Side-chain edits in a minibinder against a polymerase beta nucleotidyltransferase domain protein

A methionine sits in the middle of this site, its flexible, oily side chain standing on a helix among arginines and glutamates. It belongs to the target, a polymerase beta nucleotidyltransferase domain-containing protein from Actinomycetota. All structures and outcomes here came from a structural model, so they are plausible predictions that no experiment has checked.

Target sequence: MTGVEPDLDPVFAAHDVAVAYLFGSRADGTARPDSDHDVAVLFAGAPSPVATELLAGDLAALLGTGVDVVDLARAGLELRGRVAESGRLLYSADEVARVRFEVDARMRWIEFRPVLEETTRSFLARVAREGLR

Starting binder, 92 residues in three helices: MSMYEKFLEGVKETLKGQAQALKDAEEKVGDISPEALKVAYDLVREQVEDRRELAQEAIKKVESSNGGNKELLKYLKEADDAARDFLEETFN

The two are predicted to dock like this:
């Protein structure tokens, strides 16, 4: 163990990543040395269909473990909310995008009520449009 | 226990979560620009104001529908009051 972590910034920059987070066991400190890295990203533009796979390969080459990459623009409410709440920031090229994501993802995750199966905003919009019999 | 009570509870929980999101942003933005923190506050303000507009439209719709849905009207008004109070406490 070198005690020196590899610099991931050039890889994120080369892949047009706006913001990246570590999540899962490595972010909460429970990981074993051979655990995969779970990485969540926001791309700056419209990524290709294989963008996460290509990024995962380049990160794995540097980190020496398997890497799973998730595109936050396509992730579900729970993952987005957990990353926003407790993910560890790895890279940020766009602080405004970071803050927009973190605030919005947390709000949407908290707002979803299982009994209603929709957000409270959506409930209000439906009542405003249709009433509620 | 009613669907209307669950709705109001959801609104209050959402407002509490929005307050916590701003607190967390303040803790993380200590090393980033004042402009990014302002974005967080502006986003939350916009979200809550949008909610108030929808609540007020819903109240008008229910008031114009003479069908004895006075219970729904009560909870819609309480939800709007909670959002109003949040804005006054958070943005002065």
């Amino acid at each position: 163990m070198t005690g020196v972590e590899p610099d991931l910034d050039p890889v994120f920059a080369a892949h047009d990543v706006a913001v990246a987070y570590l999540f899962g066991s490595r972010a909460d400190g429970t990981a074993r040395p051979d655990s995969d890295h779970d990485v969540a990203v926001l791309f700056a533009g419209a990524p290709s269909p294989v963008a996460t796979e290509l990024l995962a390969g380049d990160l794995a080459a540097l980190l020496g473990t398997g890497v799973d990459v998730v595109d936050l623009a396509r992730a579900g409410l729970e993952l987005r909310g957990r990353v926003a709440e407790s993910g560890r920031l790895l890279y940020s090229a766009d602080e405004v995008a970071r803050v927009r994501f973190e605030v919005d993802a947390r709000m949407r995750w908290i707002e979803f009520r299982p009994v209603l199966e929709e957000t409270t905003r959506s409930f209000l919009a439906r009542v405003a449009r249709e009433g509620l019999r | 226990m009613s669907m209307y009570e669950k709705f109001l509870e959801g609104v209050k929980e959402t407002l509490k979560g929005q307050a916590q999101a701003l607190k967390d942003a303040e803790e993380k933005v200590g090393d980033i620009s004042p402009e990014a923190l302002k974005v967080a506050y502006d986003l939350v303000r916009e979200q809550v104001e949008d909610r108030r507009e929808l609540a007020q439209e819903a109240i008008k719709k229910v008031e114009s529908s003479n069908g004895g849905n006075k219970e729904l009207l009560k909870y819609l008004k309480e939800a709007d009051d909670a959002a109003r109070d949040f804005l006054e406490e958070t943005f002065n």

Each candidate was made from the best design so far, called the parent, and was judged against it.

In the R51L variant, the binder's predicted hold on the target was weaker. Arg51, on the binder's second helix, had formed a salt bridge with the target's Glu111 and rested against its Leu124. Leucine offers hydrocarbon but neither the charge nor the reach of arginine. The model could not place this candidate reliably, so the missing ion pair was only a likely explanation. The starting design remained the parent.

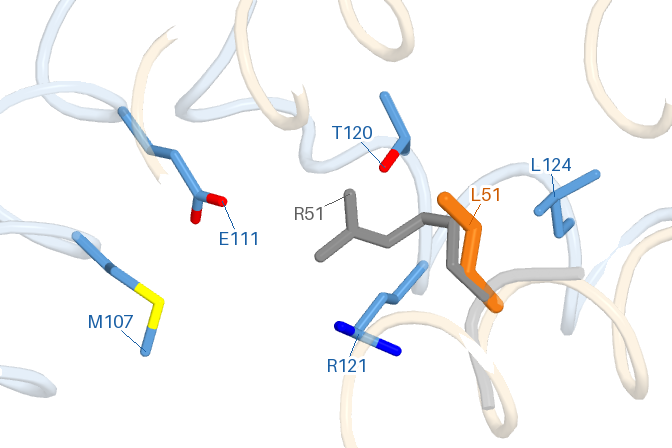
R51L, with the old side chain in gray, the new one in orange, and target residues Met107, Glu111, Thr120, Arg121 and Leu124 in blue. The close-ups each come from a single predicted structure, whose polar contacts are dashed; only those that persist from model to model count as bonds in the text.

With A21I, predicted binding improved. Ala21, on the binder's first helix, had only grazed the target's Arg106, whereas isoleucine lay against Val103, Arg106, Met107 and Ile110. These target residues line one face of a helix, and the larger, branched side chain probably filled space over their nonpolar atoms that a methyl group had left open. This candidate became the parent.

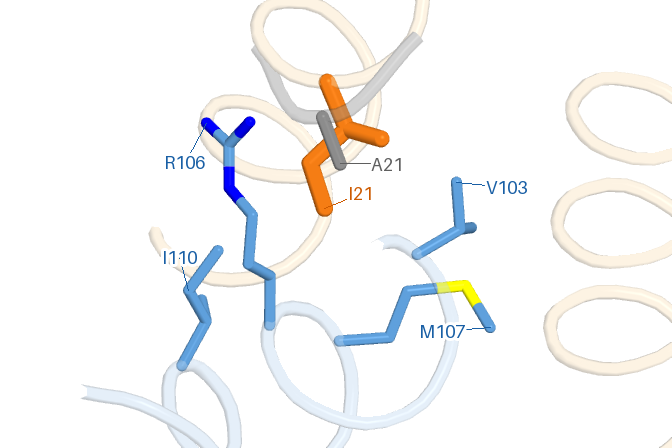
A21I beside the target's Val103, Arg106, Met107 and Ile110.

Under G17L, the computed affinity moved downward. One turn from Ile21 on the binder, leucine turned glycine's marginal contact with the target's Ile110 into real packing. Elsewhere, however, the binder lost the salt bridges from Asp50 to target Arg121 and from Arg51 to target Glu111. The added bulk may have shifted the way the binder sat, and Gly17 was kept.

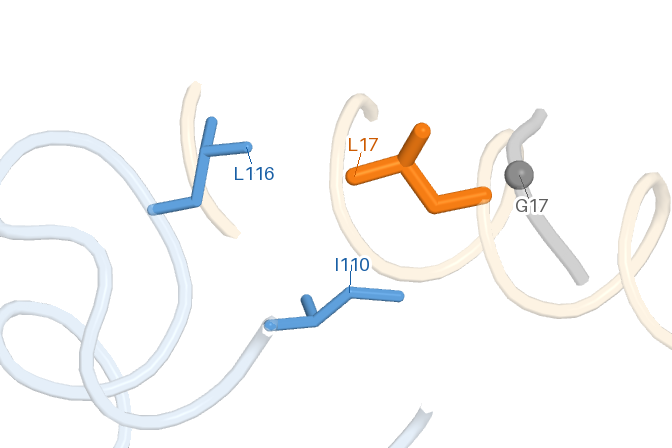
G17L with target residues Ile110 and Leu116.

For L87E, the predicted change in binding was essentially nil. Position 87 lies on the binder's third helix, and neither leucine nor glutamate made a lasting contact with the target, so the new charge presumably had little to act on across the interface. The edit was not carried forward.

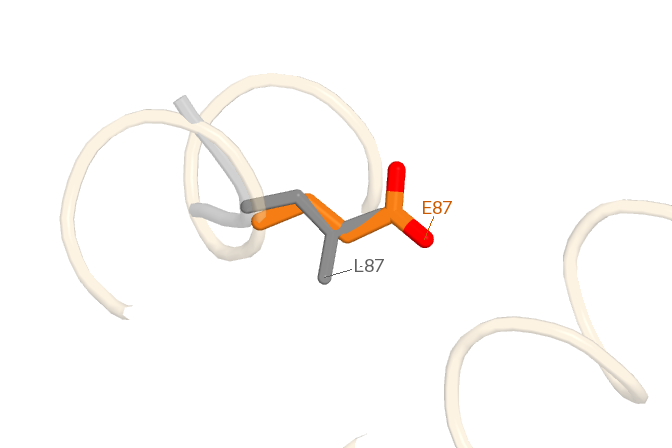
L87E, with no target residue near enough to be drawn.

The predicted effect of R51G on binding, judged against the parent, was a large reduction. The binder's arginine had paired with target Glu111 and leaned on target Arg121 and Leu124, despite sharing a charge with Arg121. With glycine, the model found no trustworthy arrangement of the complex. Glycine removes both charge and packing surface and tends to loosen a helix, any of which could have contributed. Arg51 stayed.

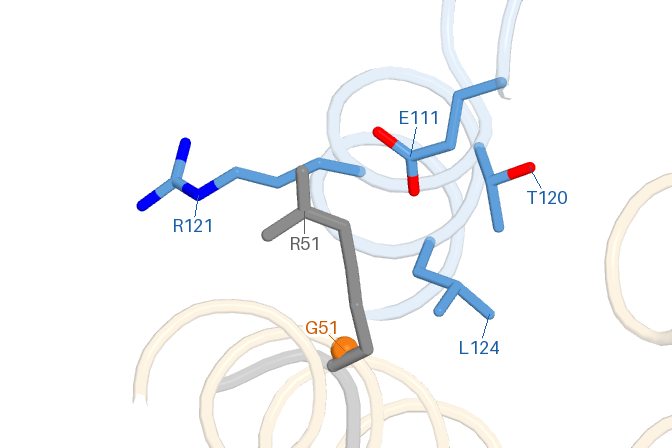
R51G laid onto the parent's pose, with the target's Glu111, Thr120, Arg121 and Leu124.

As for K61F, the binder was predicted to bind about as well as before. Lys61, late in its second helix, had touched Ala128 and Glu130 near the target's C terminus. Phenylalanine kept those contacts and reached target Gly131 too, but this edge of the site apparently offered a ring little useful burial. The parent was retained.

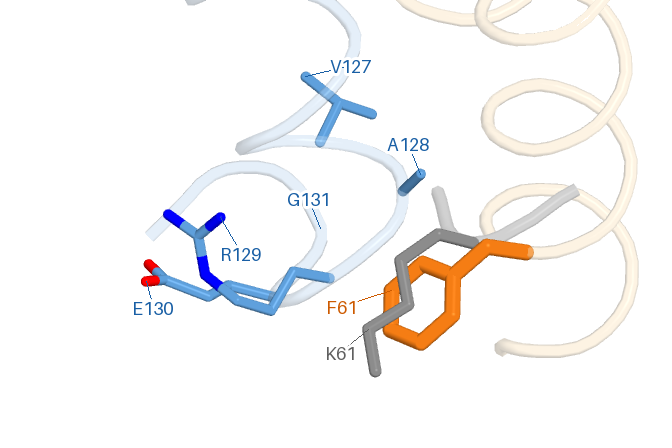
K61F alongside the target stretch from Val127 to Gly131.

In the variant combining E9D and A40L, the binder's modelled hold was far weaker. Glu9 on its first helix had just brushed the target's Arg113, and Ala40 on its second had been in similarly light contact with the target's Val99 and Val103. The candidate could not be positioned with any certainty. Leucine may have been too large for the gap beside those valines, but aspartate is also a poorer helix former than glutamate, and the effects could not be separated. Both edits were dropped.

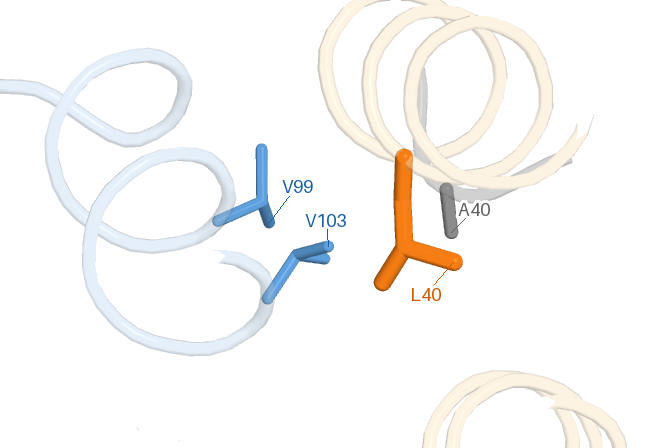
A40L with the target's Val99 and Val103.

When T14A and I32Y came together, predicted binding was largely unaffected. On the binder's first helix, Thr14 had lain against target Ile110 and Glu111, while alanine scarcely reached Ile110. In the loop after that helix, tyrosine exchanged Ile32's contact with target Glu95 for packing against the target's Arg98 and Val99 and a hydrogen bond to its Glu102. A gain may have offset a loss, or neither edit may have mattered much. Neither was kept.

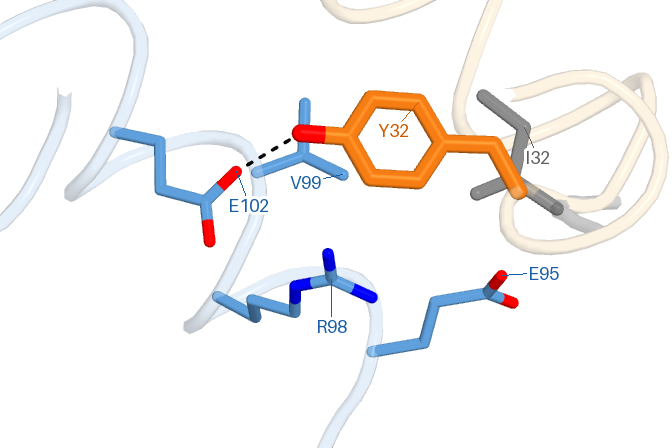
I32Y among target residues Glu95, Arg98, Val99 and Glu102.

Under A25I, the binder's expected affinity moved upward. Ala25 had made no persistent contact, but isoleucine reached the target's Val103. Lying one turn beyond Ile21 on the binder's first helix, it probably extended the same hydrophobic patch and shielded the valine more fully from water. The new parent carried both A21I and A25I.

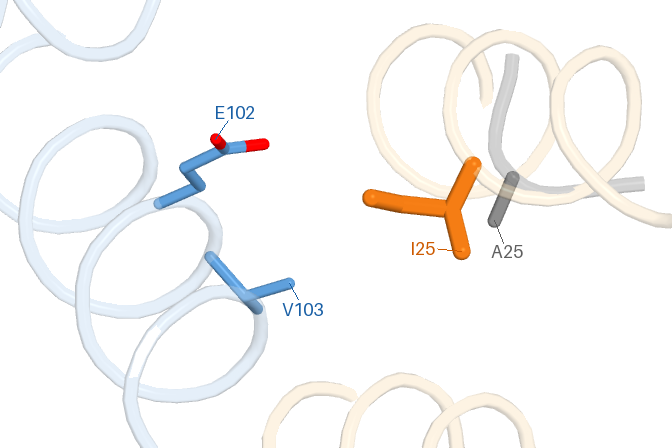
A25I next to the target's Glu102 and Val103.

For F7R, the computed change in binding was negligible. Phe7, early in the binder's first helix, had nestled against the target's Thr120, Phe123 and Leu124. Arginine instead lay along the target's Leu116 and Phe123 and formed a salt bridge with its Glu118, while coming close to its positively charged Arg126. The new pairing may have roughly repaid the repulsion and the loss of the ring. Phe7 was retained.

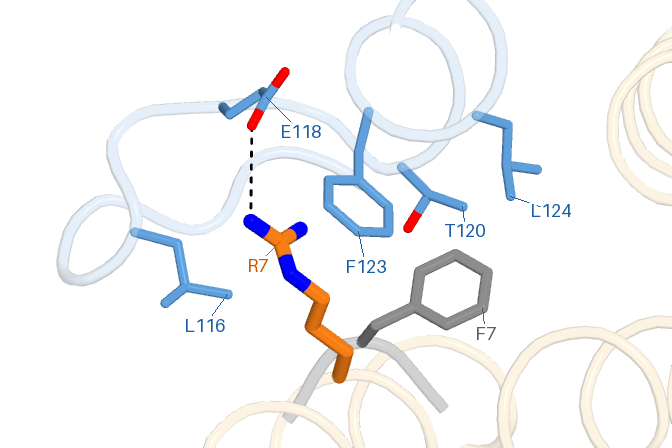
F7R with target residues Leu116, Glu118, Thr120, Phe123 and Leu124.

The effect of K61R on modelled binding was neutral. The binder's lysine had rested on target Ala128 and Glu130, while arginine stayed against Glu130 and hydrogen-bonded to the target backbone at Arg129 and Glu130. Such bonds at the rim of an interface compete with water, which may be why arginine did no more here than phenylalanine had. The parent did not change.

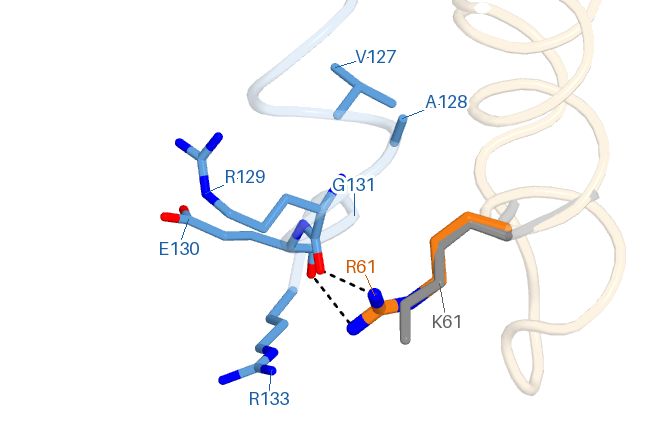
K61R near the target's Val127 to Gly131 and Arg133.

As for E35M, the binder ended up with much the same predicted affinity. Glu35, near the start of its second helix, had leaned on the target's Val96, and methionine found no stable partner. The glutamate's contact therefore seemed to count for little, and the edit was set aside.

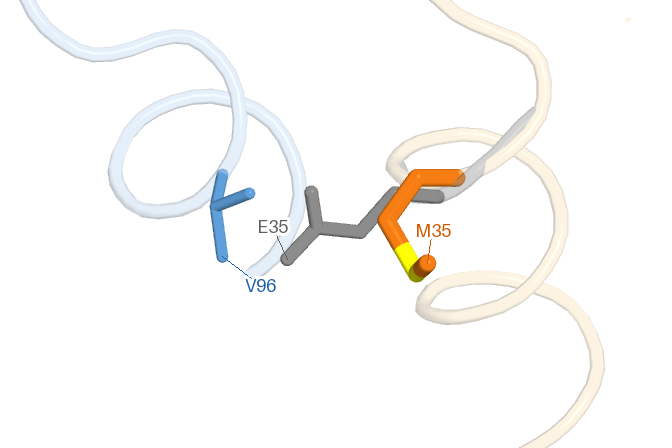
E35M beside the target's Val96.

In the R51Q variant, the binder's computed grip was weaker. Glutamine lost the salt bridge to the target's Glu111 and only skimmed its Thr120, Arg121 and Leu124. The binder's neighboring Asp50 also lost its pairing with target Arg121. A polar, neutral side chain had now fallen short along with leucine and glycine, which suggested that the position depended on arginine's charge and length. The parent stood.

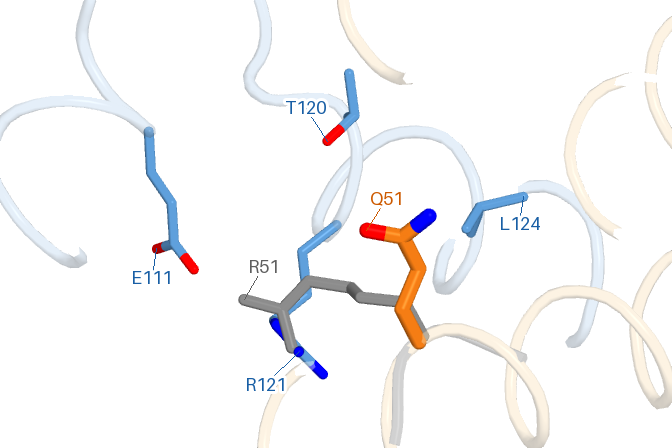
R51Q with the target's Glu111, Thr120, Arg121 and Leu124.

With D31T, predicted binding was about the same. Aspartate and threonine at this binder loop position both made only glancing contact with the target's Glu95, so the choice probably mattered little. A hydrogen bond from binder Gln47 to target Glu111 disappeared without evident cost. Asp31 was kept.

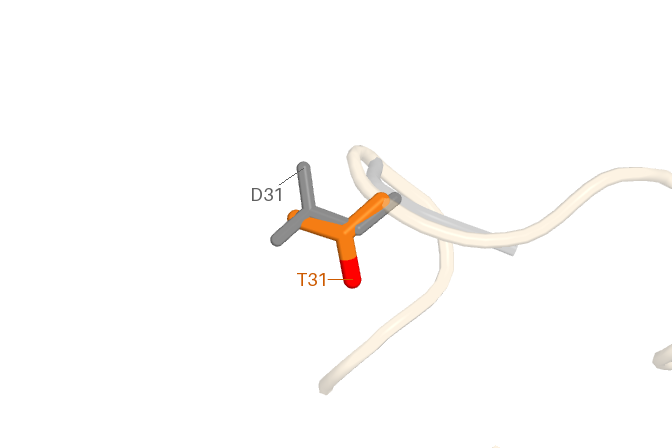
D31T, with no target residue within drawing distance.

Under M3N, the modelled affinity hardly moved. Met3, at the binder's N-terminal end, had touched the target's Phe123, and asparagine let that contact go. This peripheral packing appeared dispensable, but removing it brought no advantage, and the parent stayed as it was.

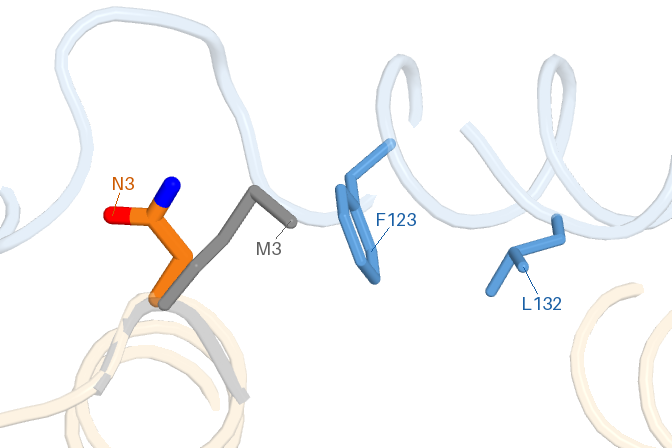
M3N with target residues Phe123 and Leu132.

For L43Y together with R51V, the predicted change in binding was a decrease. Leu43, on the binder's second helix, had sat against target Arg100 and Val103. Tyrosine contacted the target's Val103 and Met107 and hydrogen-bonded to its Asp104. Valine at binder position 51, meanwhile, gave up the salt bridge to target Glu111 and hardly reached target Arg121 and Leu124. The result fitted the other replacements of Arg51, although the tyrosine could have contributed as well. Neither edit went forward.

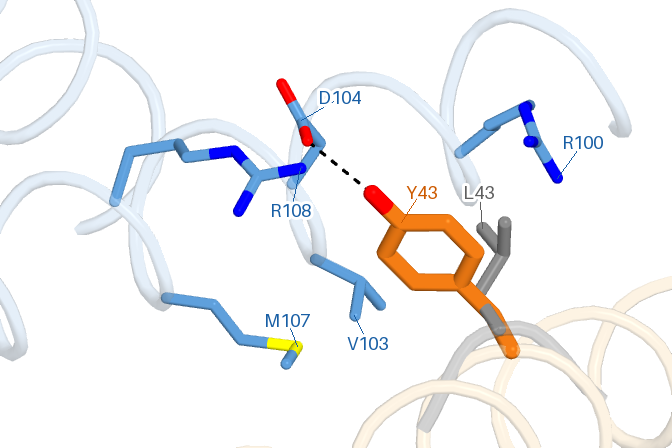
L43Y among the target's Arg100, Val103, Asp104, Met107 and Arg108.

The joint effect of Q18F and Q47R on predicted binding, judged against the parent, was a large improvement. Gln18, on the binder's first helix, had barely reached the target's Met107 and Ile110, whereas phenylalanine packed against both and against its Glu111. On the binder's second helix, Arg47 kept glutamine's contact with target Met107 and replaced the hydrogen bond to Glu111 with a salt bridge, although it came near the target's like-charged Arg108.

The target's methionine was now flanked by a ring and a long arginine stem, and its Glu111 was paired with both Arg47 and Arg51 of the binder. Better burial and charge pairing probably outweighed the loss of the contacts between binder Tyr4 and target Leu132 and between binder Asp50 and target Arg121. Neither edit was tried alone, so the credit belonged to the pair. This candidate became the parent.

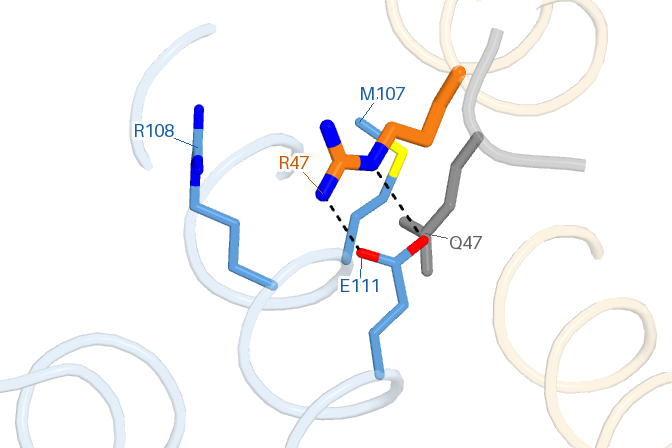
Q47R with the target's Met107, Arg108 and Glu111.

As for L43K, the binder was predicted to bind worse. Lysine preserved leucine's contact with the target's Arg100 and added a salt bridge to its Asp104, but no longer covered its Val103. The ion pair apparently did not repay the lost packing and the cost of bringing a charge beside a nonpolar patch. Leu43 was kept.

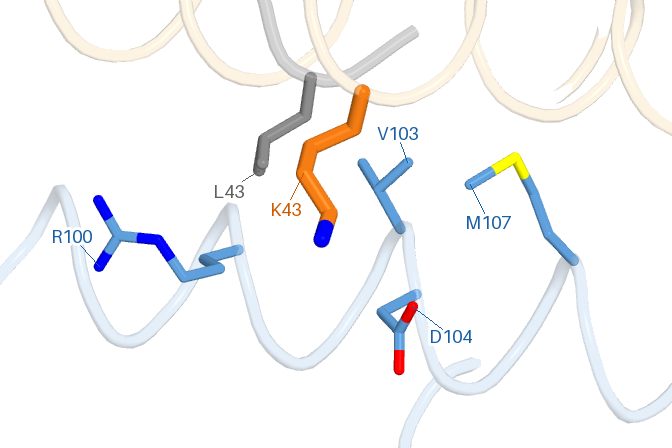
L43K with target residues Arg100, Val103, Asp104 and Met107.

The best design overall carried A21I, A25I, Q18F and Q47R. It ranked far above the start in predicted binding, and its interface was modelled with confidence.

Final sequence: MSMYEKFLEGVKETLKGFAQILKDIEEKVGDISPEALKVAYDLVRERVEDRRELAQEAIKKVESSNGGNKELLKYLKEADDAARDFLEETFN

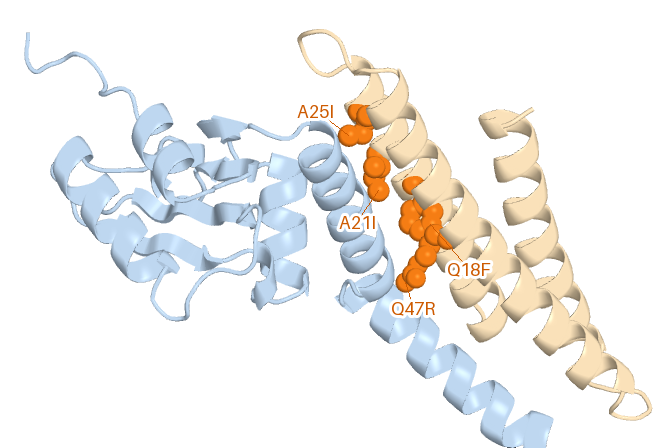
The whole final complex, with the target in pale blue, the binder in pale orange, and the side chains that differ from the start as orange spheres.

Taken together, the predictions favored a binder that covered the target's Val103, Met107 and Ile110 with sizeable nonpolar side chains. On the binder, that meant isoleucine at positions 21 and 25, leucine at 43, and phenylalanine at 18, the last tested only alongside Arg47. They also favored long, positively charged side chains facing the target's Glu111, supplied by Arg47 and Arg51, and every candidate that gave up Arg51 ranked lower. Nearby, the binder's Asp24 and Lys28 paired with the target's Arg106 and Glu102, respectively, though no edit tested their worth.

The predictions argued against leucine in place of the binder's Gly17, lysine at 43, and the combination of E9D and A40L. They were largely indifferent to the edits tried at binder positions 3, 7, 31, 35, 61 and 87, and to the paired edits at 14 and 32. Extra contacts at the rim earned little, and the predicted gains came from fitting the nonpolar face around the target's Met107 while keeping its neighboring Glu111 paired.